# Reshaping a minibinder against a bacterial globin

A proline, an unusual residue to find in a helix, stood out at this binding site, with small alanines beside it and histidines, amides and charged side chains around them. The target was a protozoan/cyanobacterial globin family protein from Gammaproteobacteria, and the binder was a 68-residue miniprotein that met it with two helices.

Target sequence: MLKKCFSYCAALLLLTACATSTERTLYNKLGGEPGVEKIVTNLVQNIGHDEQIFHYFAEANVTRFKEHLAWHLCDISDGPCTYTGDTMQLIHDGMTINERDFNHMVDLLIEAMYEADVPHHIQNQLLARLAPMRKDIIYR

Starting binder: MKFTPEQKEILREFDETMRDFAKGVKKADREMKRNGASDEERQEYLEEMLAFAKMLKLRWGADFREAA

Predicted starting complex, target first:
Amino acid sequence: MLKKCFSYCAALLLLTACATSTERTLYNKLGGEPGVEKIVTNLVQNIGHDEQIFHYFAEANVTRFKEHLAWHLCDISDGPCTYTGDTMQLIHDGMTINERDFNHMVDLLIEAMYEADVPHHIQNQLLARLAPMRKDIIYR
Amino acid sequence: MKFTPEQKEILREFDETMRDFAKGVKKADREMKRNGASDEERQEYLEEMLAFAKMLKLRWGADFREAA
Repeated sequence: MLKKCFSYCAALLLLTACATSTERTLYNKLGGEPGVEKIVTNLVQNIGHDEQIFHYFAEANVTRFKEHLAWHLCDISDGPCTYTGDTMQLIHDGMTINERDFNHMVDLLIEAMYEADVPHHIQNQLLARLAPMRKDIIYR
Repeated sequence: MKFTPEQKEILREFDETMRDFAKGVKKADREMKRNGASDEERQEYLEEMLAFAKMLKLRWGADFREAA
């Protein structure tokens, strides 16, 4: 009995080693599901109070926006999600977002991550994953 | 001149992140070309991505110093 307990403790340590390997995903560094949910909630609040860019979102379904953004962030951060919603191009079609307003939306996202206690160097990793999508958002 | 374990991790994260970023930019540029974007539009996009990369480098530099 005692020898079997030690064997199981060694196996548990190996399992925690595997868990630390998976904890290196950007998703887990963002705080997993609760962390992503907090970022998205903070971003929606920041958008709601921002006079410069609120008009882009005035007609949006807030619940759907939050759900789809969280889904997208989970996927792009290597979380346990596969985003199959509308493309960034389709979502932003007709919004005519200019470069100045896009850069401001990025600033609101940075603030949202800071308010969610995301470390600055982790914020940088998410920004780097999202930045190439600029072409899909600004084109109008 | 020895880096802390946190500083070494930040450098590794930066290196990996910038490699992934470059791949994403290259993919996006190919998509723009396939979709008929002009050479000028593609050049503007690449310049924007270079400016973003410079901004990330500054942000990582601050993180690296703070971890000391």

Every structure and every change in binding described here came from computation, and none was measured at the bench. Each mutant was built on, and compared with, the best design so far, called the incumbent. All replacements were in the binder.

## 1. W60F

W60, on the binder's second helix, rested against target N124 and Q125. With phenylalanine there, predicted affinity rose, and the mutant became the incumbent. F60 kept the N124 contact and gave up Q125, while binder D20 gained a salt bridge to target R129. The smaller ring may have let the helices settle more favorably.

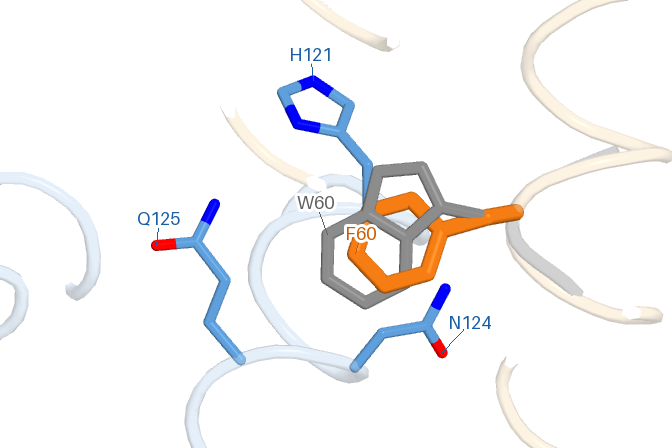
W60F beside target H121, N124 and Q125, with the old side chain gray, the new one orange and target residues blue. Here and below, any dashes link polar atoms that lie close in one sampled model; the discussion ignores those that don't recur across predictions.

## 2. F52Q, L56M, F60Y, D63E

Binder F52 covered target L127, A128 and A131, L56 met N124 and A128, F60 touched N124, and D63 hydrogen-bonded to H120, N124 and the H121 backbone. The mutant was a far poorer predicted binder. It could not be placed reliably on the target. Putting polar glutamine over a nonpolar patch was one plausible cost, but no replacement was isolated.

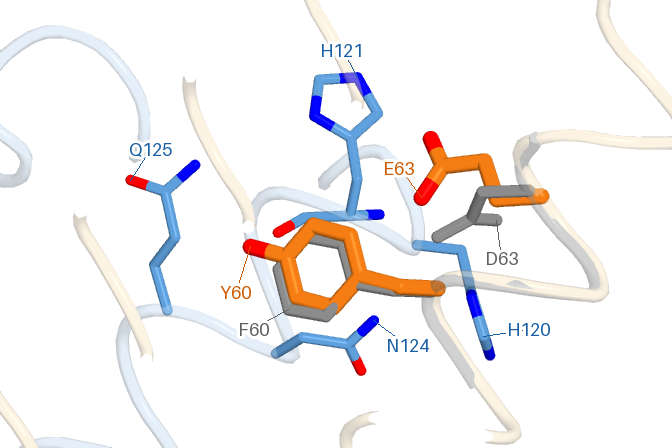
D63E and F60Y, superposed on the earlier pose, with target H120, H121, N124 and Q125.

## 3. R12K, E31I, M49L, D63K

Binder R12 lay near the like charges of target R24 and K29, E31 paired with K135, M49 lay against A131 and R134, and D63 held H120, H121 and N124. Predicted affinity fell steeply. No dependable complex emerged, though removing a salt bridge and reversing the charge at position 63 could both have contributed.

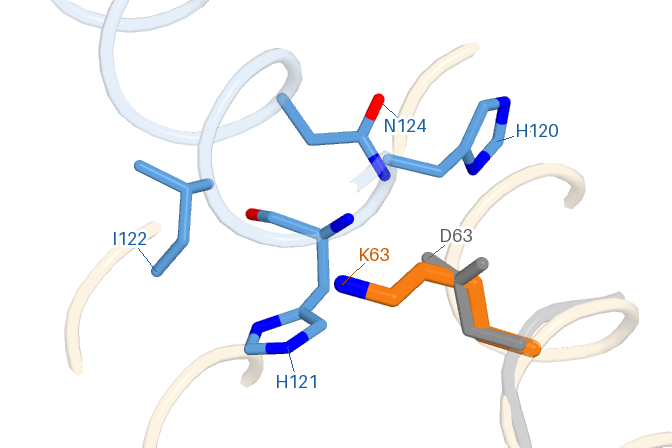
D63K, overlaid on the earlier pose, with target H120, H121, I122 and N124.

## 4. E13N, T17S, N35H, F52Y

On the first helix, E13 hydrogen-bonded to target H121, T17 leaned on target Q125, and N35 had no lasting partner. F52, on the second, covered the target's leucine and alanine patch. Together the replacements brought a large predicted loss, and the binding mode became uncertain. A tyrosine hydroxyl might suit that patch poorly, but its effect could not be separated from the rest.

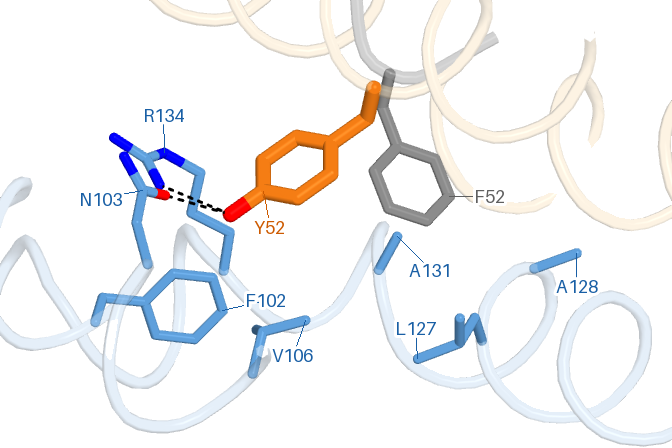
F52Y among target residues including L127, A128, A131 and R134.

## 5. D63I

Besides hydrogen-bonding to target H120, N124 and the H121 backbone, D63 sat snugly against both histidines. Isoleucine was predicted to impair binding severely. It still touched the histidines but made none of the hydrogen bonds, and binder R59 lost its own bond to target H120. This corner apparently needed a polar partner, which bulk alone could not supply.

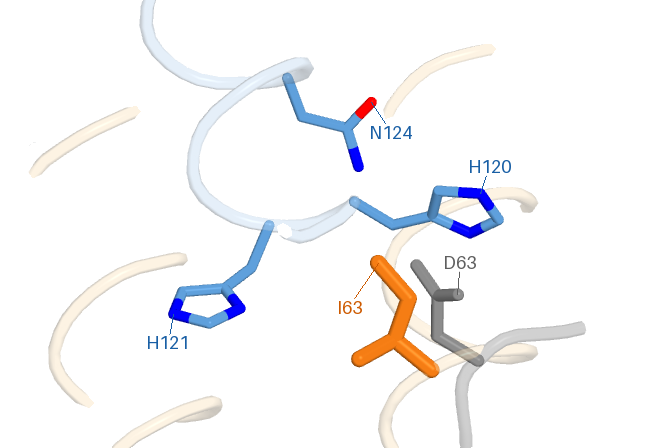
D63I with target H120, H121 and N124.

## 6. E13R, Y45I, E48Y, D63S

Binder E13 bonded to target H121, and Y45 to the backbone of target P132 while touching P132 and K135. E48 formed a salt bridge with target R134, close to E99, and D63 occupied the histidine corner. Predicted affinity was much lower, with no trustworthy arrangement of the chains. Stripping several acids from a binder facing basic residues may have hurt.

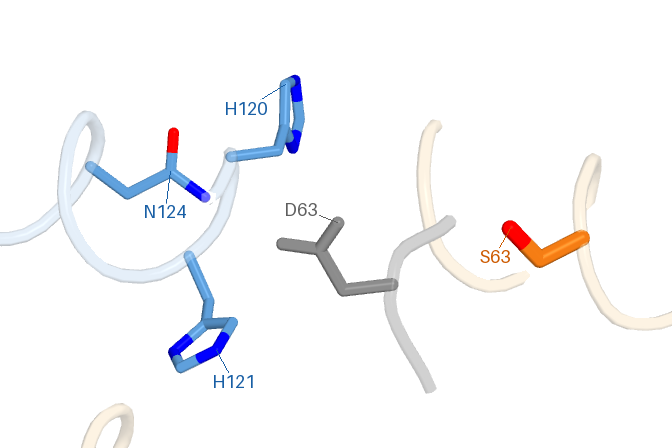
D63S, placed on the earlier pose, with target H120, H121 and N124.

## 7. D63T

Threonine replaced the aspartate that linked target H120, H121 and N124. Predicted affinity fell, though less than with isoleucine. T63 retained only a hydrogen bond to H120. Both substitutes are branched next to the backbone, so the hydroxyl probably made the difference, doing part of the carboxylate's work.

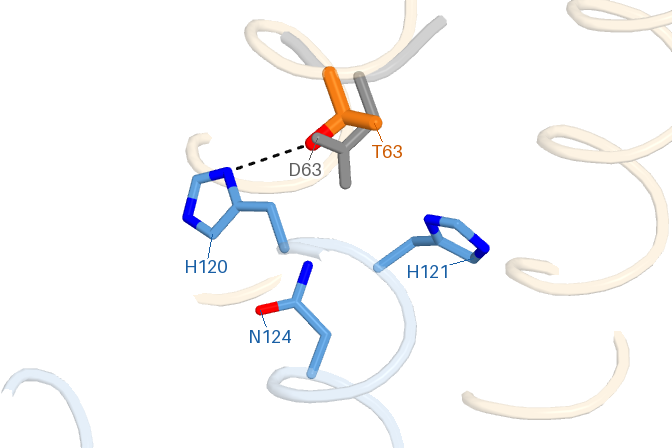
D63T next to target H120, H121 and N124.

## 8. R12H, T17I, E31D, D63M

Binder R12 was near target R24 and K29, T17 touched Q125, E31 paired with K135, and D63 bonded around H120 and N124. The result was a large predicted loss, without a well-defined complex. Methionine cannot reproduce aspartate's hydrogen bonds, which fitted the single replacements at position 63, although the other changes may also have mattered.

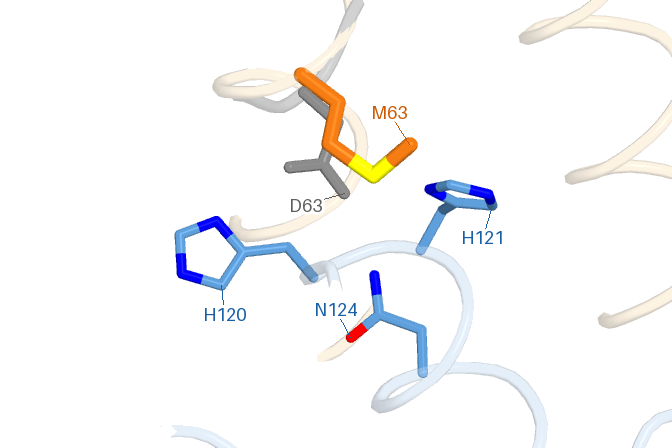
D63M facing target H120, H121 and N124.

## 9. F21V

F21 reached from the first helix onto target A128 and P132. Valine alone made the design a much poorer predicted binder, with no reliable docking position. Alanine and proline project little from a helix, so a long, flat side chain was probably needed to span the gap.

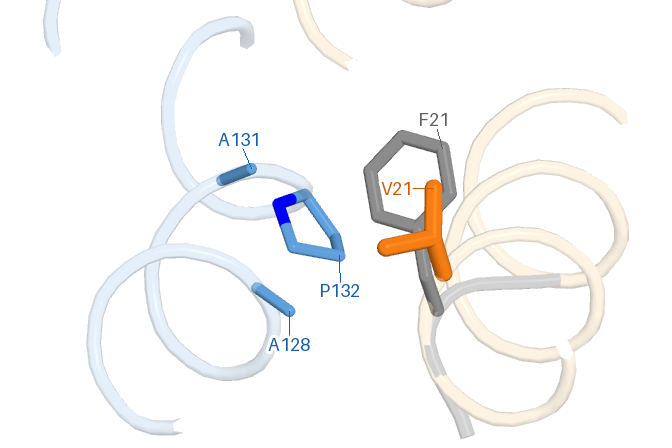
F21V with target A128, A131 and P132.

## 10. R59Y

R59 lay along target H120 and N124, hydrogen-bonding to both and to Q123. Predicted affinity fell sharply with tyrosine. The ring preserved the packing but none of the bonds, and binder F60 came away from target N124. Arginine's flexible reach and spread of donors seemed to suit these polar groups better than a rigid ring.

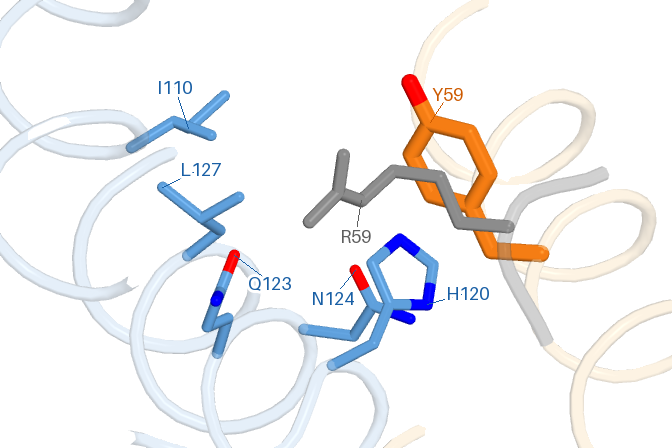
R59Y with target I110, H120, Q123, N124 and L127.

## 11. M49Y

M49 fitted against target A131 and R134. Tyrosine was predicted to impair binding greatly. No convincing structure showed why, but a stiff aromatic ring may have been too bulky for a space to which methionine could mold itself.

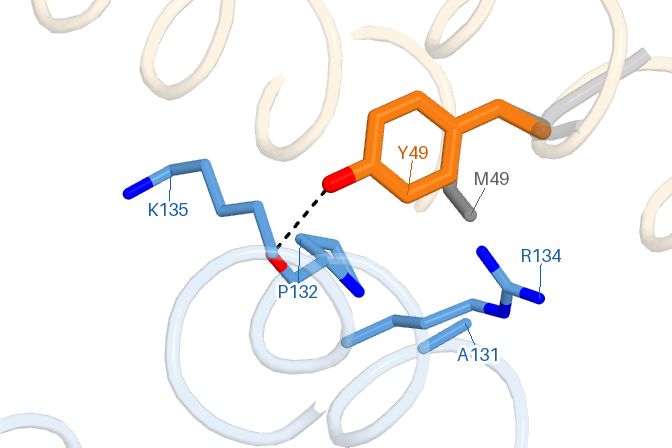
M49Y near target A131, P132, R134 and K135.

## 12. G24V

G24, in the first helix, only grazed target P132. With valine, predicted affinity was far lower. V24 did press on the proline, but binder Y45 lost its packing there and binder E31 lost its salt bridge to target K135. The added bulk probably acted as a wedge, gaining a local contact at its neighbors' expense.

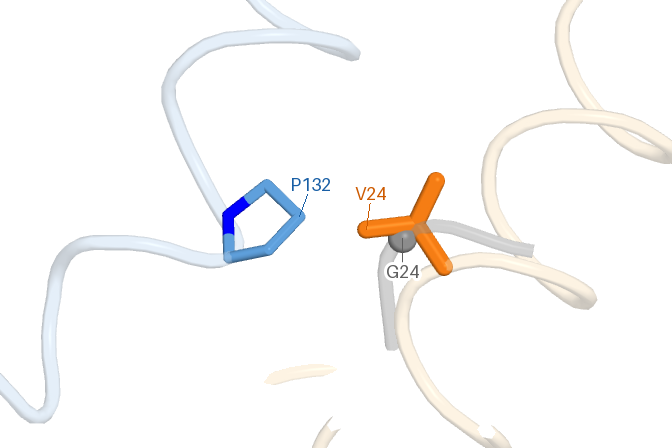
G24V opposite target P132.

## 13. T17F, G24E, F52I, D63A

Binder T17 touched target Q125, G24 skimmed P132, F52 covered L127, A128 and A131, and D63 held the histidine corner. A large predicted loss followed, and the binder's placement was unresolved. Crowding at position 24 and missing hydrogen bonds at 63 were both plausible causes, given the earlier single mutants.

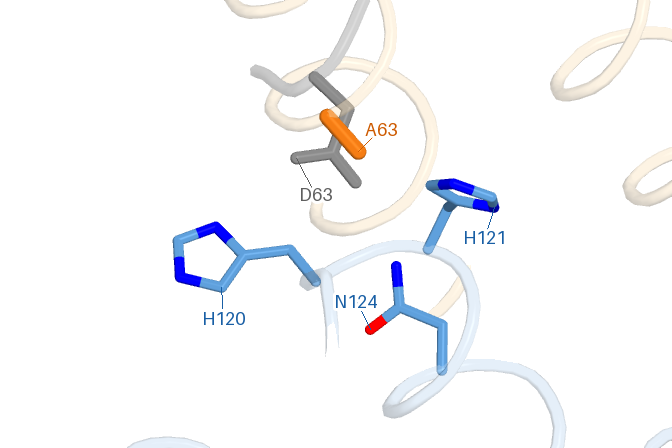
D63A alongside target H120, H121 and N124.

## 14. I10L

I10, early in the first helix, made no consistent contact with the target. Leucine was predicted to improve binding, and it joined W60F in the incumbent. L10 reached target H121, probably because leucine branches farther from the backbone, a shape that also favors a helix. The gain came even though binder F60 loosened from target N124 and binder E31 approached the like charge of target D136.

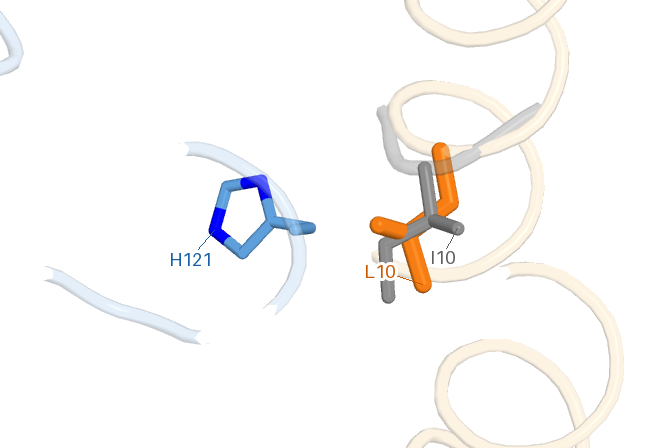
I10L with target H121.

## 15. E13D, Y45Q, L56A, F60L

Binder E13 now bonded to target H121 and Q125, Y45 engaged P132 and K135, L56 met N124 and A128, and F60 just brushed N124. Predicted affinity fell a long way, leaving no credible bound arrangement. Every replacement made a side chain smaller, so the combined loss of reach may have hollowed out the interface.

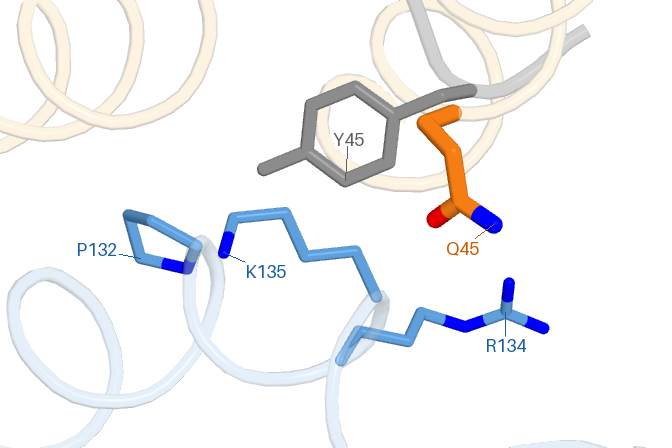
Y45Q with target P132, R134 and K135.

## 16. A28G, Y45H, E48S, A62E

Binder A28 touched target K135, while Y45 lay on target P132 and K135 and bonded to the proline's backbone. E48 paired with target R134 near E99, and A62 had no stable contact. This mutant was a better predicted binder, and all four replacements entered the incumbent.

S48 hydrogen-bonded to target R134, whose salt bridge passed to binder E44, and E62 reached target H120. G28 and H45 kept only glancing contacts. Binder M49 extended onto target P132, while T17 and F52 released target Q125 and A128, respectively. The rearrangement around R134 or the new histidine contact may have helped, but no replacement could be credited alone. Repulsion from target E99 was not obviously relieved, since E44 now sat near it.

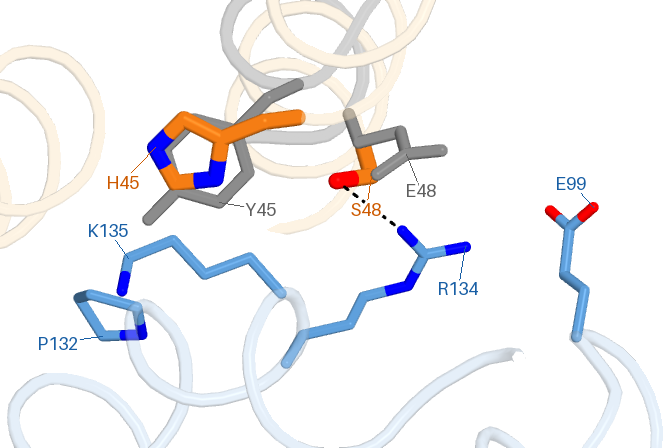
E48S and Y45H with target E99, P132, R134 and K135.

## The resulting design and the target's preferences

Mutant 16 was the best overall, carrying I10L, A28G, Y45H, E48S, W60F and A62E. Its predicted affinity was far higher than that of the starting design, and its interface was modelled with confidence.

Final binder: MKFTPEQKELLREFDETMRDFAKGVKKGDREMKRNGASDEERQEHLESMLAFAKMLKLRFGEDFREAA

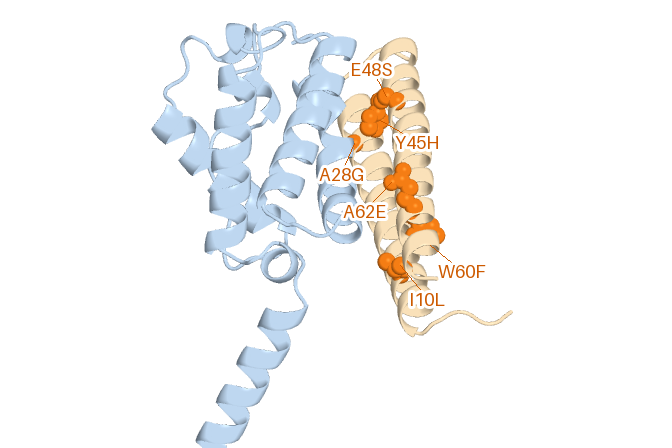
The final complex, with the target pale blue, the binder pale orange and side chains that differ from the start as orange spheres.

The predictions favored a nonpolar center, with binder F21, M49, F52 and L56 covering target L127, A128, A131 and P132. Single replacements supported a large ring at 21, a flexible chain at 49 and glycine at 24, whereas positions 52 and 56 were changed only in combinations. Around target H120, H121, Q123 and N124, they favored hydrogen bonding from binder R59 and D63, flanked by leucine at 10 and phenylalanine at 60. At the rim, binder D20, E44 and E31 paired with target R129, R134 and K135, although none was tested alone.

By these predictions, the changes to avoid were shrinking position 21, adding bulk at 24 or 49, and trading the hydrogen bonds at 59 or 63 for packing alone.